Biochemist: The target is the bacterial addiction module toxin RelE: MKVIITDEAKVNFNKLDGSVKKQIIKALEKLETLKDPRDSGKALVANLNGLWRYRVGDYRLICLLKDDELIILLLNIVKRDEAYLDKNVKLLLKLKEKAEKSS

The starting design is an 89-residue minibinder: DMRKVGNTFFMYWEMAKAVGNKVKRTGDKKLAKLLRGFQRMVGKMEVLGNRIFAPDATEKQRKALFKEFLAKKNSKEFQKVFKKIKANQ

This is the structural model for those sequences.
């Protein structure tokens, strides 16, 4: 599947330290090589159902997996201890809704 | 608030990861046993959390499942383990 990065994820990516950027790029390249992107990471649950999470060091890549389009859509990059904060979860739900309307 | 159930599980998973890293660093077998117990309790609560948001759930079913979820979350048994896990992350 191909990874596509949202504008919101790009903004947060560009703020990261160079070594962290390299780790994330390598993780995204590895995701594109998987036969099934669900072979790694974890499904989010409850009100976050439909989103997928991958871990890269202290960061979490929150994705929407579009199987019909063969796309892994990276919605945002968040620190592990901030990922579940209400403001970040509300933003993720808005980004998910936007991405679903665009298809 | 039903809309925060997913936040709660996301938090539990991150707490479990942090404590798991501590277990690996220290070899603390007592903490490892506590972590396994926490993860089992969280797993049972995840079943409830997913049923709350099942597409075929009625509003009456969602309210009953959410009440059951809160009872487990607020139980003395879970809160005792949760506080110990939180203190060790």
């Amino acid at each position: 599947m191909k990874v596509i990065i949202t504008d919101e994820a790009k903004v947060n990516f560009n703020k990261l330290d160079g070594s962290v950027k390299k780790q994330i790029i390598k993780a995204l390249e590895k995701l594109e090589t998987l036969k099934d992107p669900r072979d790694s990471g974890k499904a989010l649950v409850a009100n976050l159902n439909g989103l997928w999470r991958y871990r890269v060091g202290d960061y979490r890549l929150i994705c929407l997996l579009k199987d019909d389009e063969l796309i892994i859509l990276l919605l945002n990059i968040v620190k592990r201890d901030e990922a579940y904060l209400d403001k970040n979860v509300k933003l993720l739900l808005k980004l998910k809704e936007k991405a679903e309307k665009s298809s | 608030d039903m809309r925060k159930v997913g936040n709660t599980f996301f938090m539990y998973w991150e707490m479990a990861k942090a404590v798991g890293n501590k277990v690996k660093r220290t070899g603390d077998k007592k903490l490892a046993k506590l972590l396994r117990g926490f993860q089992r309790m969280v797993g049972k609560m995840e079943v409830l959390g997913n049923r709350i948001f099942a597409p075929d759930a009625t509003e009456k079913q969602r309210k009953a499942l959410f009440k059951e979820f809160l009872a487990k979350k607020n139980s003395k048994e879970f809160q005792k383990v949760f506080k110990k896990i939180k203190a060790n992350q």

Where do they meet?

Structural biologist: The binder's first helix lies across the target's Lys42 to Leu48 loop, Ile62 and Tyr84, beside its basic Arg53, Arg55, Arg60 and Arg80. The second helix meets the same loop. All structures and outcomes here are computed predictions about the interface, not measurements.

Biochemist: Call the best design so far the reference. What does Asn7→Lys + Phe53→Tyr do to the binder?

Structural biologist: Predicted affinity is lower. In the reference, Asn7 on the first helix hydrogen-bonds to the backbone of target Tyr84, and Phe53 on the second rests against target Ala46 and Asn47. The mutant cannot be placed reliably, so its contacts are unknown, and either substitution could be responsible.

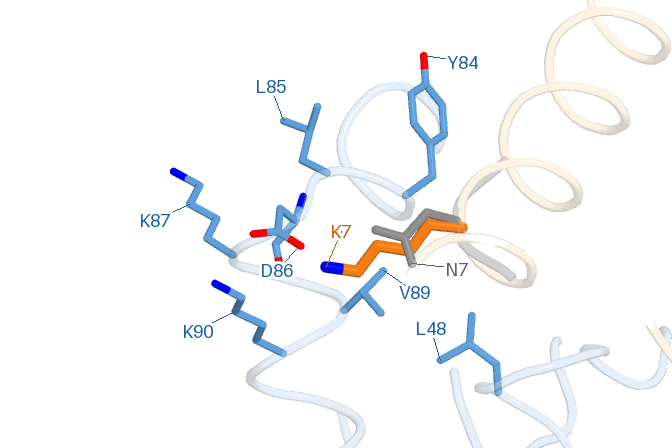
Asn7→Lys overlaid on the reference pose near target Tyr84, Asp86 and Val89, with the old side chain gray, the new orange and target residues blue. Here and below, any dashes link polar atoms that lie close in one sampled model; the text counts only contacts that most of the models share.

Biochemist: And Asn7→Gln?

Structural biologist: It is predicted to bind far better and becomes the reference. Gln7 keeps the backbone hydrogen bond and a contact with target Val89, while also leaning against Tyr84 and hydrogen-bonding to target Asp86. Binder Lys4 gains a salt bridge to Asp86, though binder Glu14 loses its packing against target Arg80. One extra methylene probably lets the same neutral amide reach more partners.

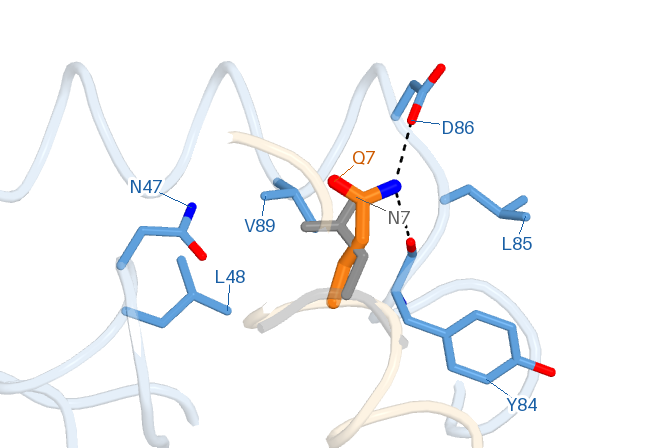
Asn7→Gln beside target Tyr84, Asp86 and Val89.

Biochemist: What about Phe10→Ser?

Structural biologist: Predicted affinity is far lower. The Phe10 ring nestles among target Leu44, Arg53, Ile62, Ala83 and Tyr84. No dependable arrangement emerges for the mutant, but a small, polar serine would presumably leave that largely hydrophobic pocket empty.

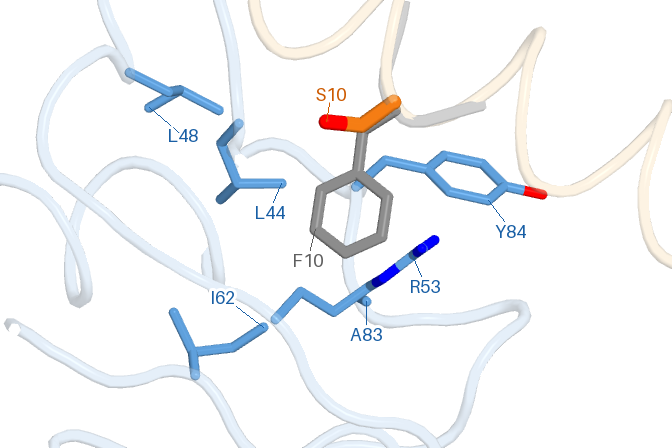
Phe10→Ser on the reference pose, among target Leu44, Ile62 and Tyr84.

Biochemist: How does Phe9→Tyr fare?

Structural biologist: It is expected to bind much worse. Phe9, on the first helix, lies against target Val45. The added hydroxyl may be hard to accommodate in a nonpolar contact, although the mutant's pose is too uncertain to show this.

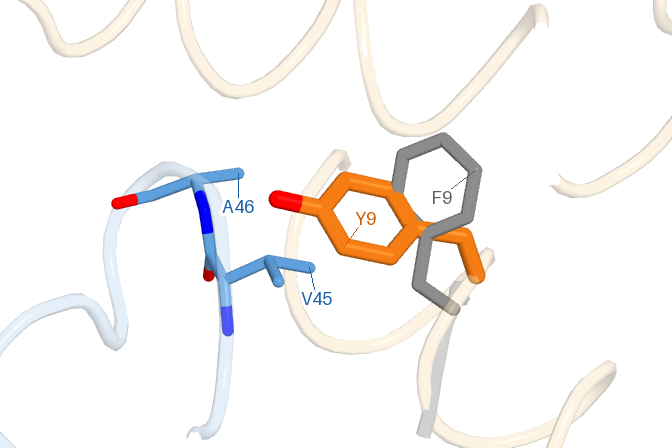
Phe9→Tyr on the reference pose, near target Val45 and Ala46.

Biochemist: What happens with Glu14→Val + Lys17→Arg?

Structural biologist: Predicted affinity falls sharply, and the placement becomes unreliable. Glu14 forms salt bridges with target Arg53 and Arg60, while Lys17 sits near the like charge of target Arg55. Valine removes the acid and arginine keeps the positive charge, plausibly a poor combination for this basic patch.

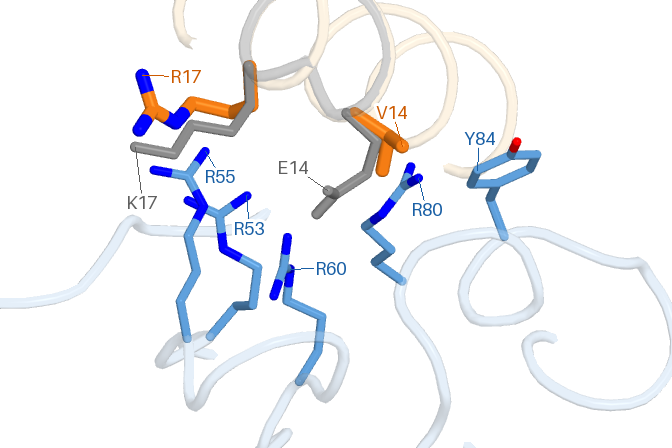
Glu14→Val + Lys17→Arg on the reference pose, facing target Arg53, Arg55 and Arg60.

Biochemist: And Glu46→Ile, on the second helix?

Structural biologist: That mutant is predicted to bind far worse. Glu46 rests against target Val45, which might seem a natural partner for isoleucine. The mutant has no trustworthy pose, and the contacts do not explain the loss.

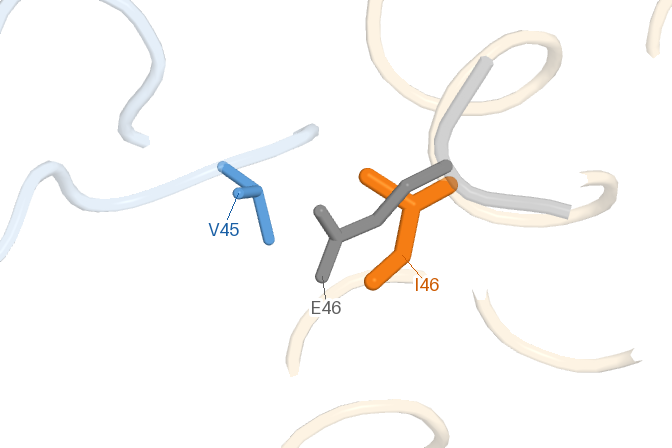
Glu46→Ile beside target Val45.

Biochemist: What comes of Lys4→Ser + Phe53→Gln?

Structural biologist: Much lower predicted affinity. Serine cannot make Lys4's salt bridge to target Asp86, and glutamine lacks the ring that covers target Ala46 and Asn47. Either loss could matter, and the new contacts are unresolved.

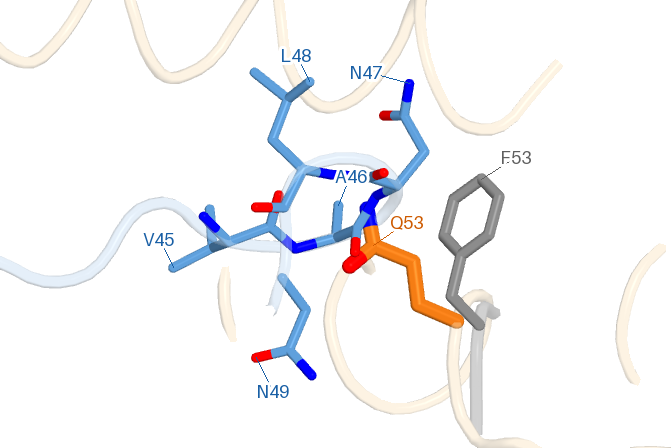
Phe53→Gln on the reference pose, near target Ala46 and Asn47.

Biochemist: How about Phe9→Trp + Met11→Phe?

Structural biologist: Modelled binding is far worse, with no settled pose. In the reference, Phe9 meets target Val45 and Met11 meets target Tyr84. Both replacements are bulkier, so they may crowd the first helix away from the surface.

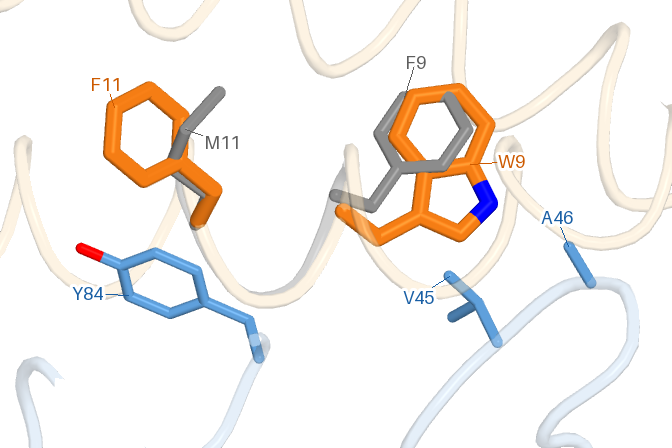
Phe9→Trp + Met11→Phe on the reference pose, near target Val45 and Tyr84.

Biochemist: And Phe9→Ile + Phe10→Trp?

Structural biologist: Predicted affinity is much lower. A branched side chain replaces the ring against target Val45, and a larger ring must fit the pocket by target Leu44 and Tyr84. The resulting geometry is uncertain, but hydrophobicity alone seems insufficient without a matching shape.

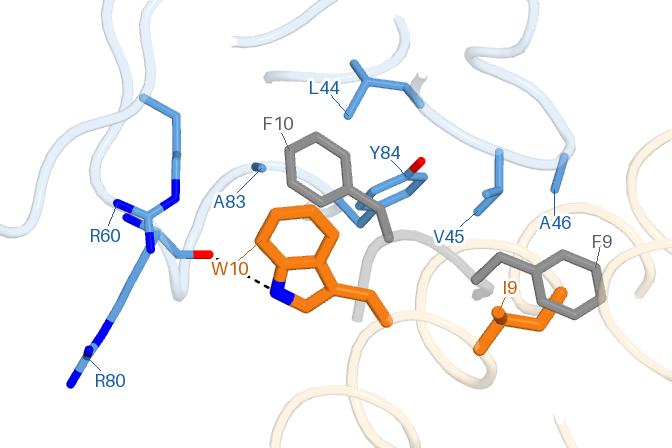
Phe9→Ile + Phe10→Trp near target Leu44, Val45 and Tyr84.

Biochemist: What does Gly49→Lys do?

Structural biologist: It lowers predicted affinity greatly. Gly49, on the second helix, just grazes target Ala46. There may be no room for a long, charged side chain there, though no reliable mutant complex confirms a clash.

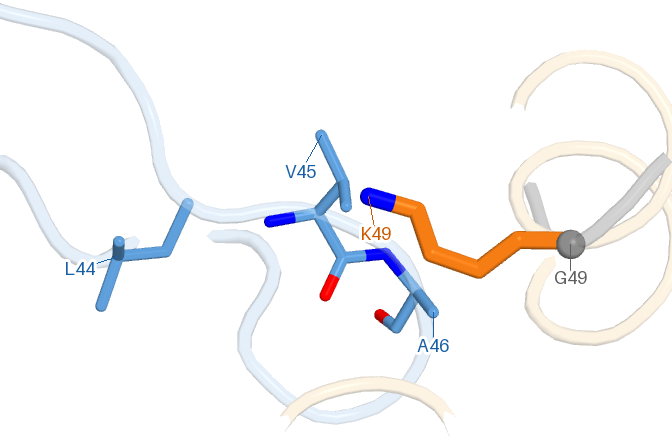
Gly49→Lys on the reference pose, near target Val45 and Ala46.

Biochemist: What about Arg3→Gln + Glu14→Arg?

Structural biologist: The pair is predicted to bind far worse and cannot be positioned with confidence. Arg3 hydrogen-bonds to target Asn47 through its backbone, which glutamine could also do. The likelier culprit is the charge reversal at position 14, facing target Arg53 and Arg60, but this mutant does not isolate it.

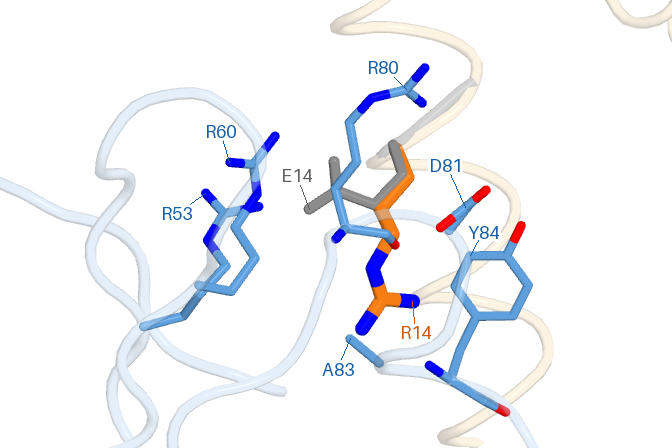
Glu14→Arg on the reference pose, facing target Arg53, Arg60 and Arg80.

Biochemist: And Glu14→Val + Glu46→Gly?

Structural biologist: Computed affinity is far lower, and the pose is doubtful. Valine cannot form Glu14's salt bridges, while glycine removes the side chain touching target Val45 and may loosen the second helix. Their shares cannot be separated.

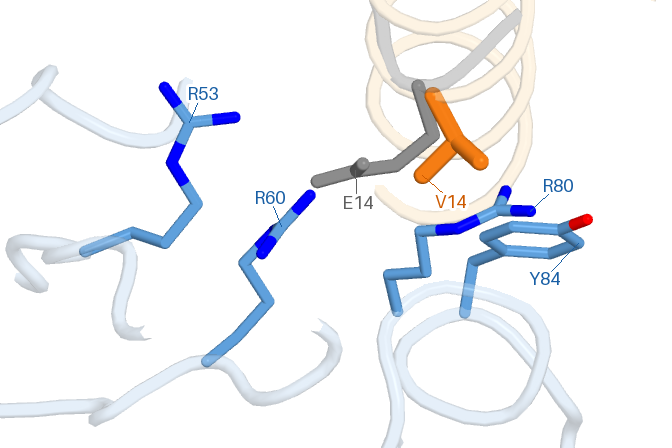
Glu14→Val on the reference pose, near target Arg53, Arg60 and Tyr84.

Biochemist: How does Arg3→Pro + Phe9→Ala compare?

Structural biologist: It is expected to bind much worse. Proline could disturb the backbone near target Asn47, and alanine offers target Val45 little of Phe9's surface. Both remain inferences without a dependable mutant structure.

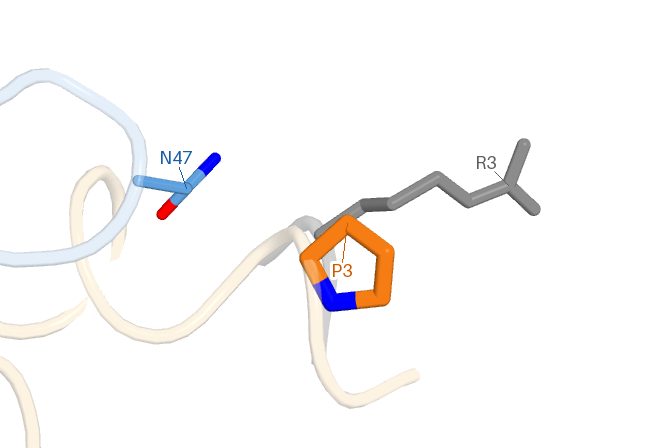
Arg3→Pro on the reference pose, beside target Asn47.

Biochemist: What about Asn21→Asp, further along the first helix?

Structural biologist: Predicted affinity is far higher, making this the reference, with Gln7 retained. Asn21 has no consistent target contact, and Asp21 only brushes target Arg80. Binder Lys17 no longer holds its charge close to target Arg55, while binder Glu14 loses its bridge to target Arg53. Direct contacts hardly explain so large a gain, but added negative charge near the basic patch may help.

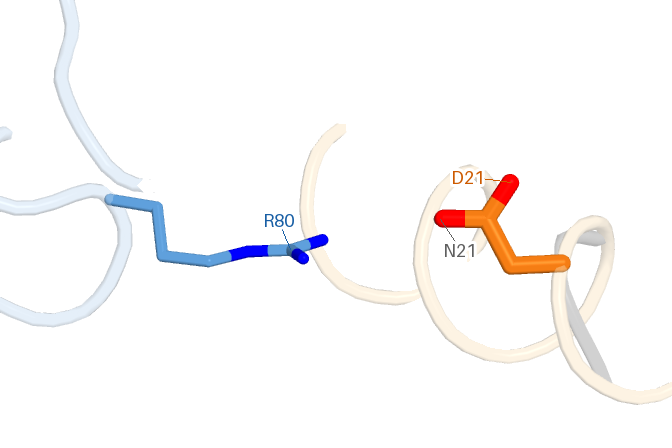
Asn21→Asp near target Arg80.

Biochemist: And Arg3→Pro + Phe9→Trp on that background?

Structural biologist: Predicted binding is far worse, with no credible placement. The contacts at stake are again those with target Asn47 and Val45. Every mutant replacing Phe9 fares badly, suggesting a close fit, although only tyrosine appears on its own.

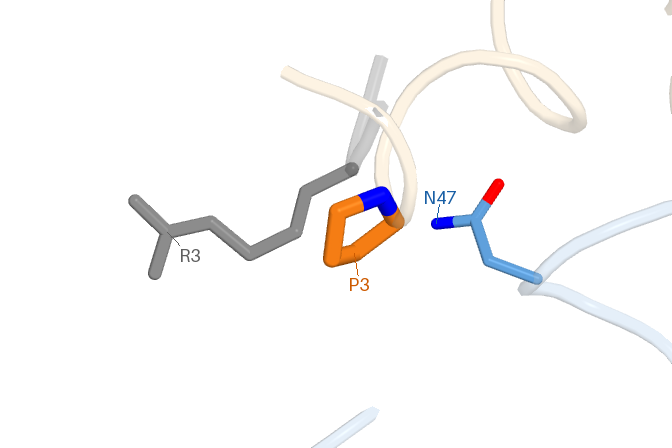
Arg3→Pro overlaid on the reference pose near target Asn47.

Biochemist: What happens with Phe9→Tyr + Phe53→His?

Structural biologist: Predicted affinity drops steeply. Both rings normally cover the target's Val45 to Asn47 stretch, and both replacements are more polar. The new contacts are uncertain, and since Phe9→Tyr alone is damaging, histidine's part is unclear.

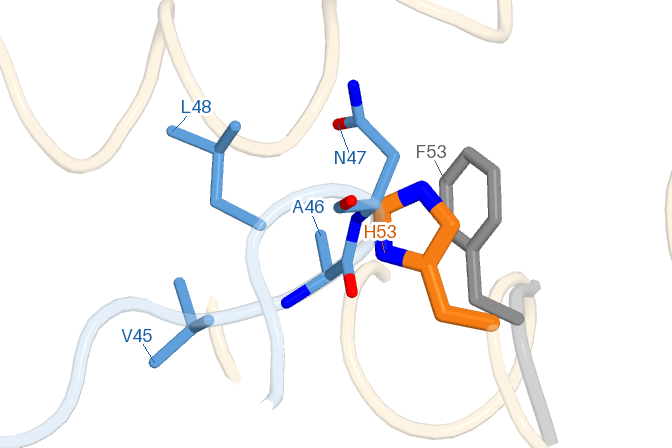
Phe53→His on the reference pose, near target Ala46 and Asn47.

Biochemist: How about Glu14→Asp?

Structural biologist: It is predicted to bind much worse. In this reference, Glu14 bridges to target Arg55, Arg60 and Arg80 and lies against target Arg60 and Tyr84. Asp14 pairs with target Arg53 and Arg60 but loses that packing. The charge is unchanged, so glutamate's length appears to matter too.

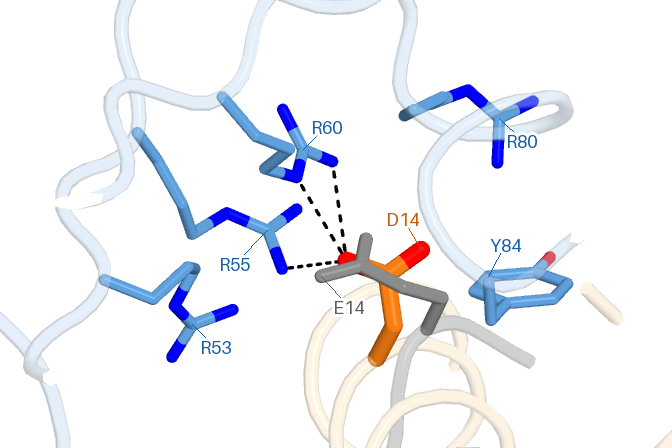
Glu14→Asp among target Arg53, Arg55, Arg60, Arg80 and Tyr84.

Biochemist: And Arg3→Glu?

Structural biologist: Predicted affinity is essentially unchanged, so the reference keeps Arg3. The backbone hydrogen bond to target Asn47 survives, which probably explains why reversing the side chain's charge matters so little. Binder Glu14 regains its bridge to target Arg53 without evident benefit.

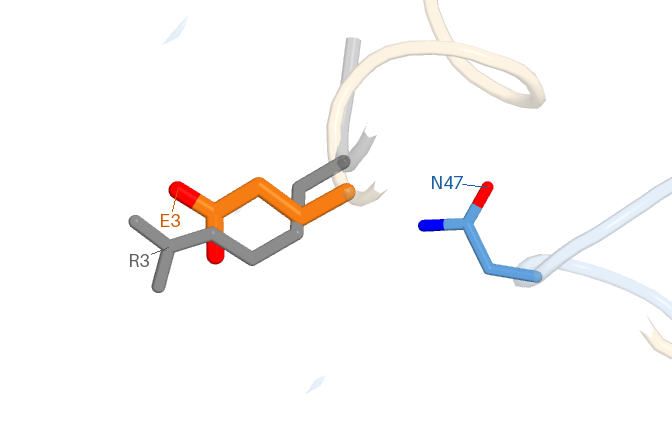
Arg3→Glu beside target Asn47.

Biochemist: What does Trp13→Ile + Lys17→Asp do?

Structural biologist: Predicted affinity is higher, and the mutant becomes the reference. Lys17 merely rests against target Arg55, whereas Asp17 adds salt bridges to target Lys42, Arg53 and Arg55. Trp13 skims target Lys42 and Arg55, and Ile13 similarly skims Lys42, Ala43, Leu44 and Arg53. Binder Asp21 now bridges to Arg55, binder Glu14 trades Arg55 for Arg53, and binder Phe10 reaches target Leu48. Charge matching is a plausible cause, but neither substitution can be credited alone.

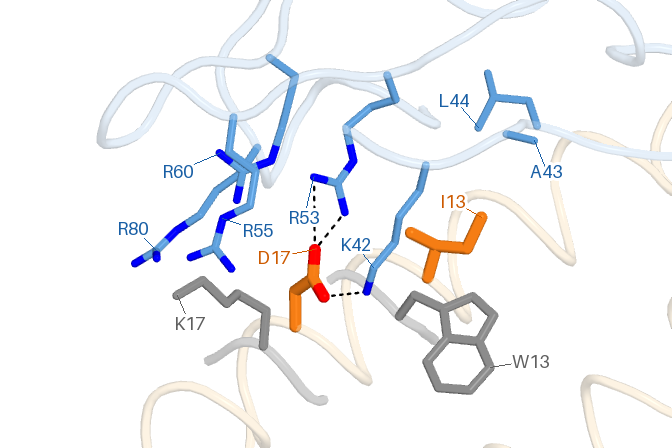
Trp13→Ile + Lys17→Asp near target Lys42, Leu44, Arg53 and Arg55.

Biochemist: Which design is best overall?

Structural biologist: The one carrying Asn7→Gln + Trp13→Ile + Lys17→Asp + Asn21→Asp. Its interface is confidently modelled, and it is predicted to bind far better than the start.

Its sequence is: DMRKVGQTFFMYIEMADAVGDKVKRTGDKKLAKLLRGFQRMVGKMEVLGNRIFAPDATEKQRKALFKEFLAKKNSKEFQKVFKKIKANQ

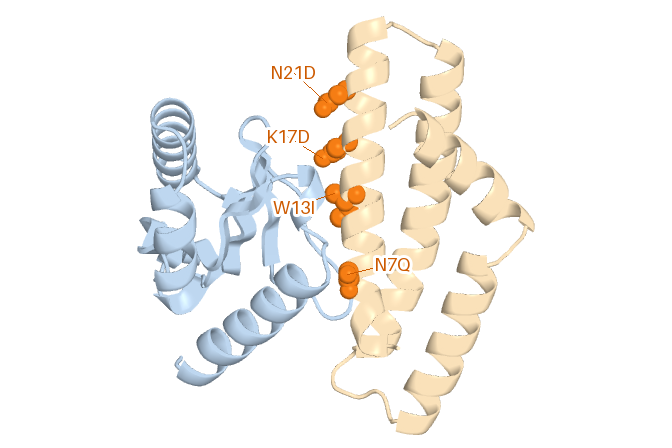
The final complex, with the target pale blue, the binder pale orange and side chains that differ from the start as orange spheres.

Biochemist: So what does this target want from a binder?

Structural biologist: The predictions favor a closely fitted hydrophobic center: binder Phe10 in the pocket around target Leu44, Ile62 and Tyr84, with binder Phe9 and Phe53 over the target's Val45 to Asn47 stretch. On one side, they favor glutamine at binder position 7, reaching the backbone of target Tyr84. On the other, they favor acids facing the target's basic patch: glutamate at 14, aspartate at 21, and aspartate at 17 together with isoleucine at 13.

Binder position 3 makes a backbone contact and accepts either charge. The predictions argue against replacing the binder's Phe9 or Phe10, shortening its Glu14 or removing that charge, and putting isoleucine at 46 or lysine at 49. The case for keeping binder Lys4, Met11 and Phe53 is less certain, because they change only alongside other substitutions.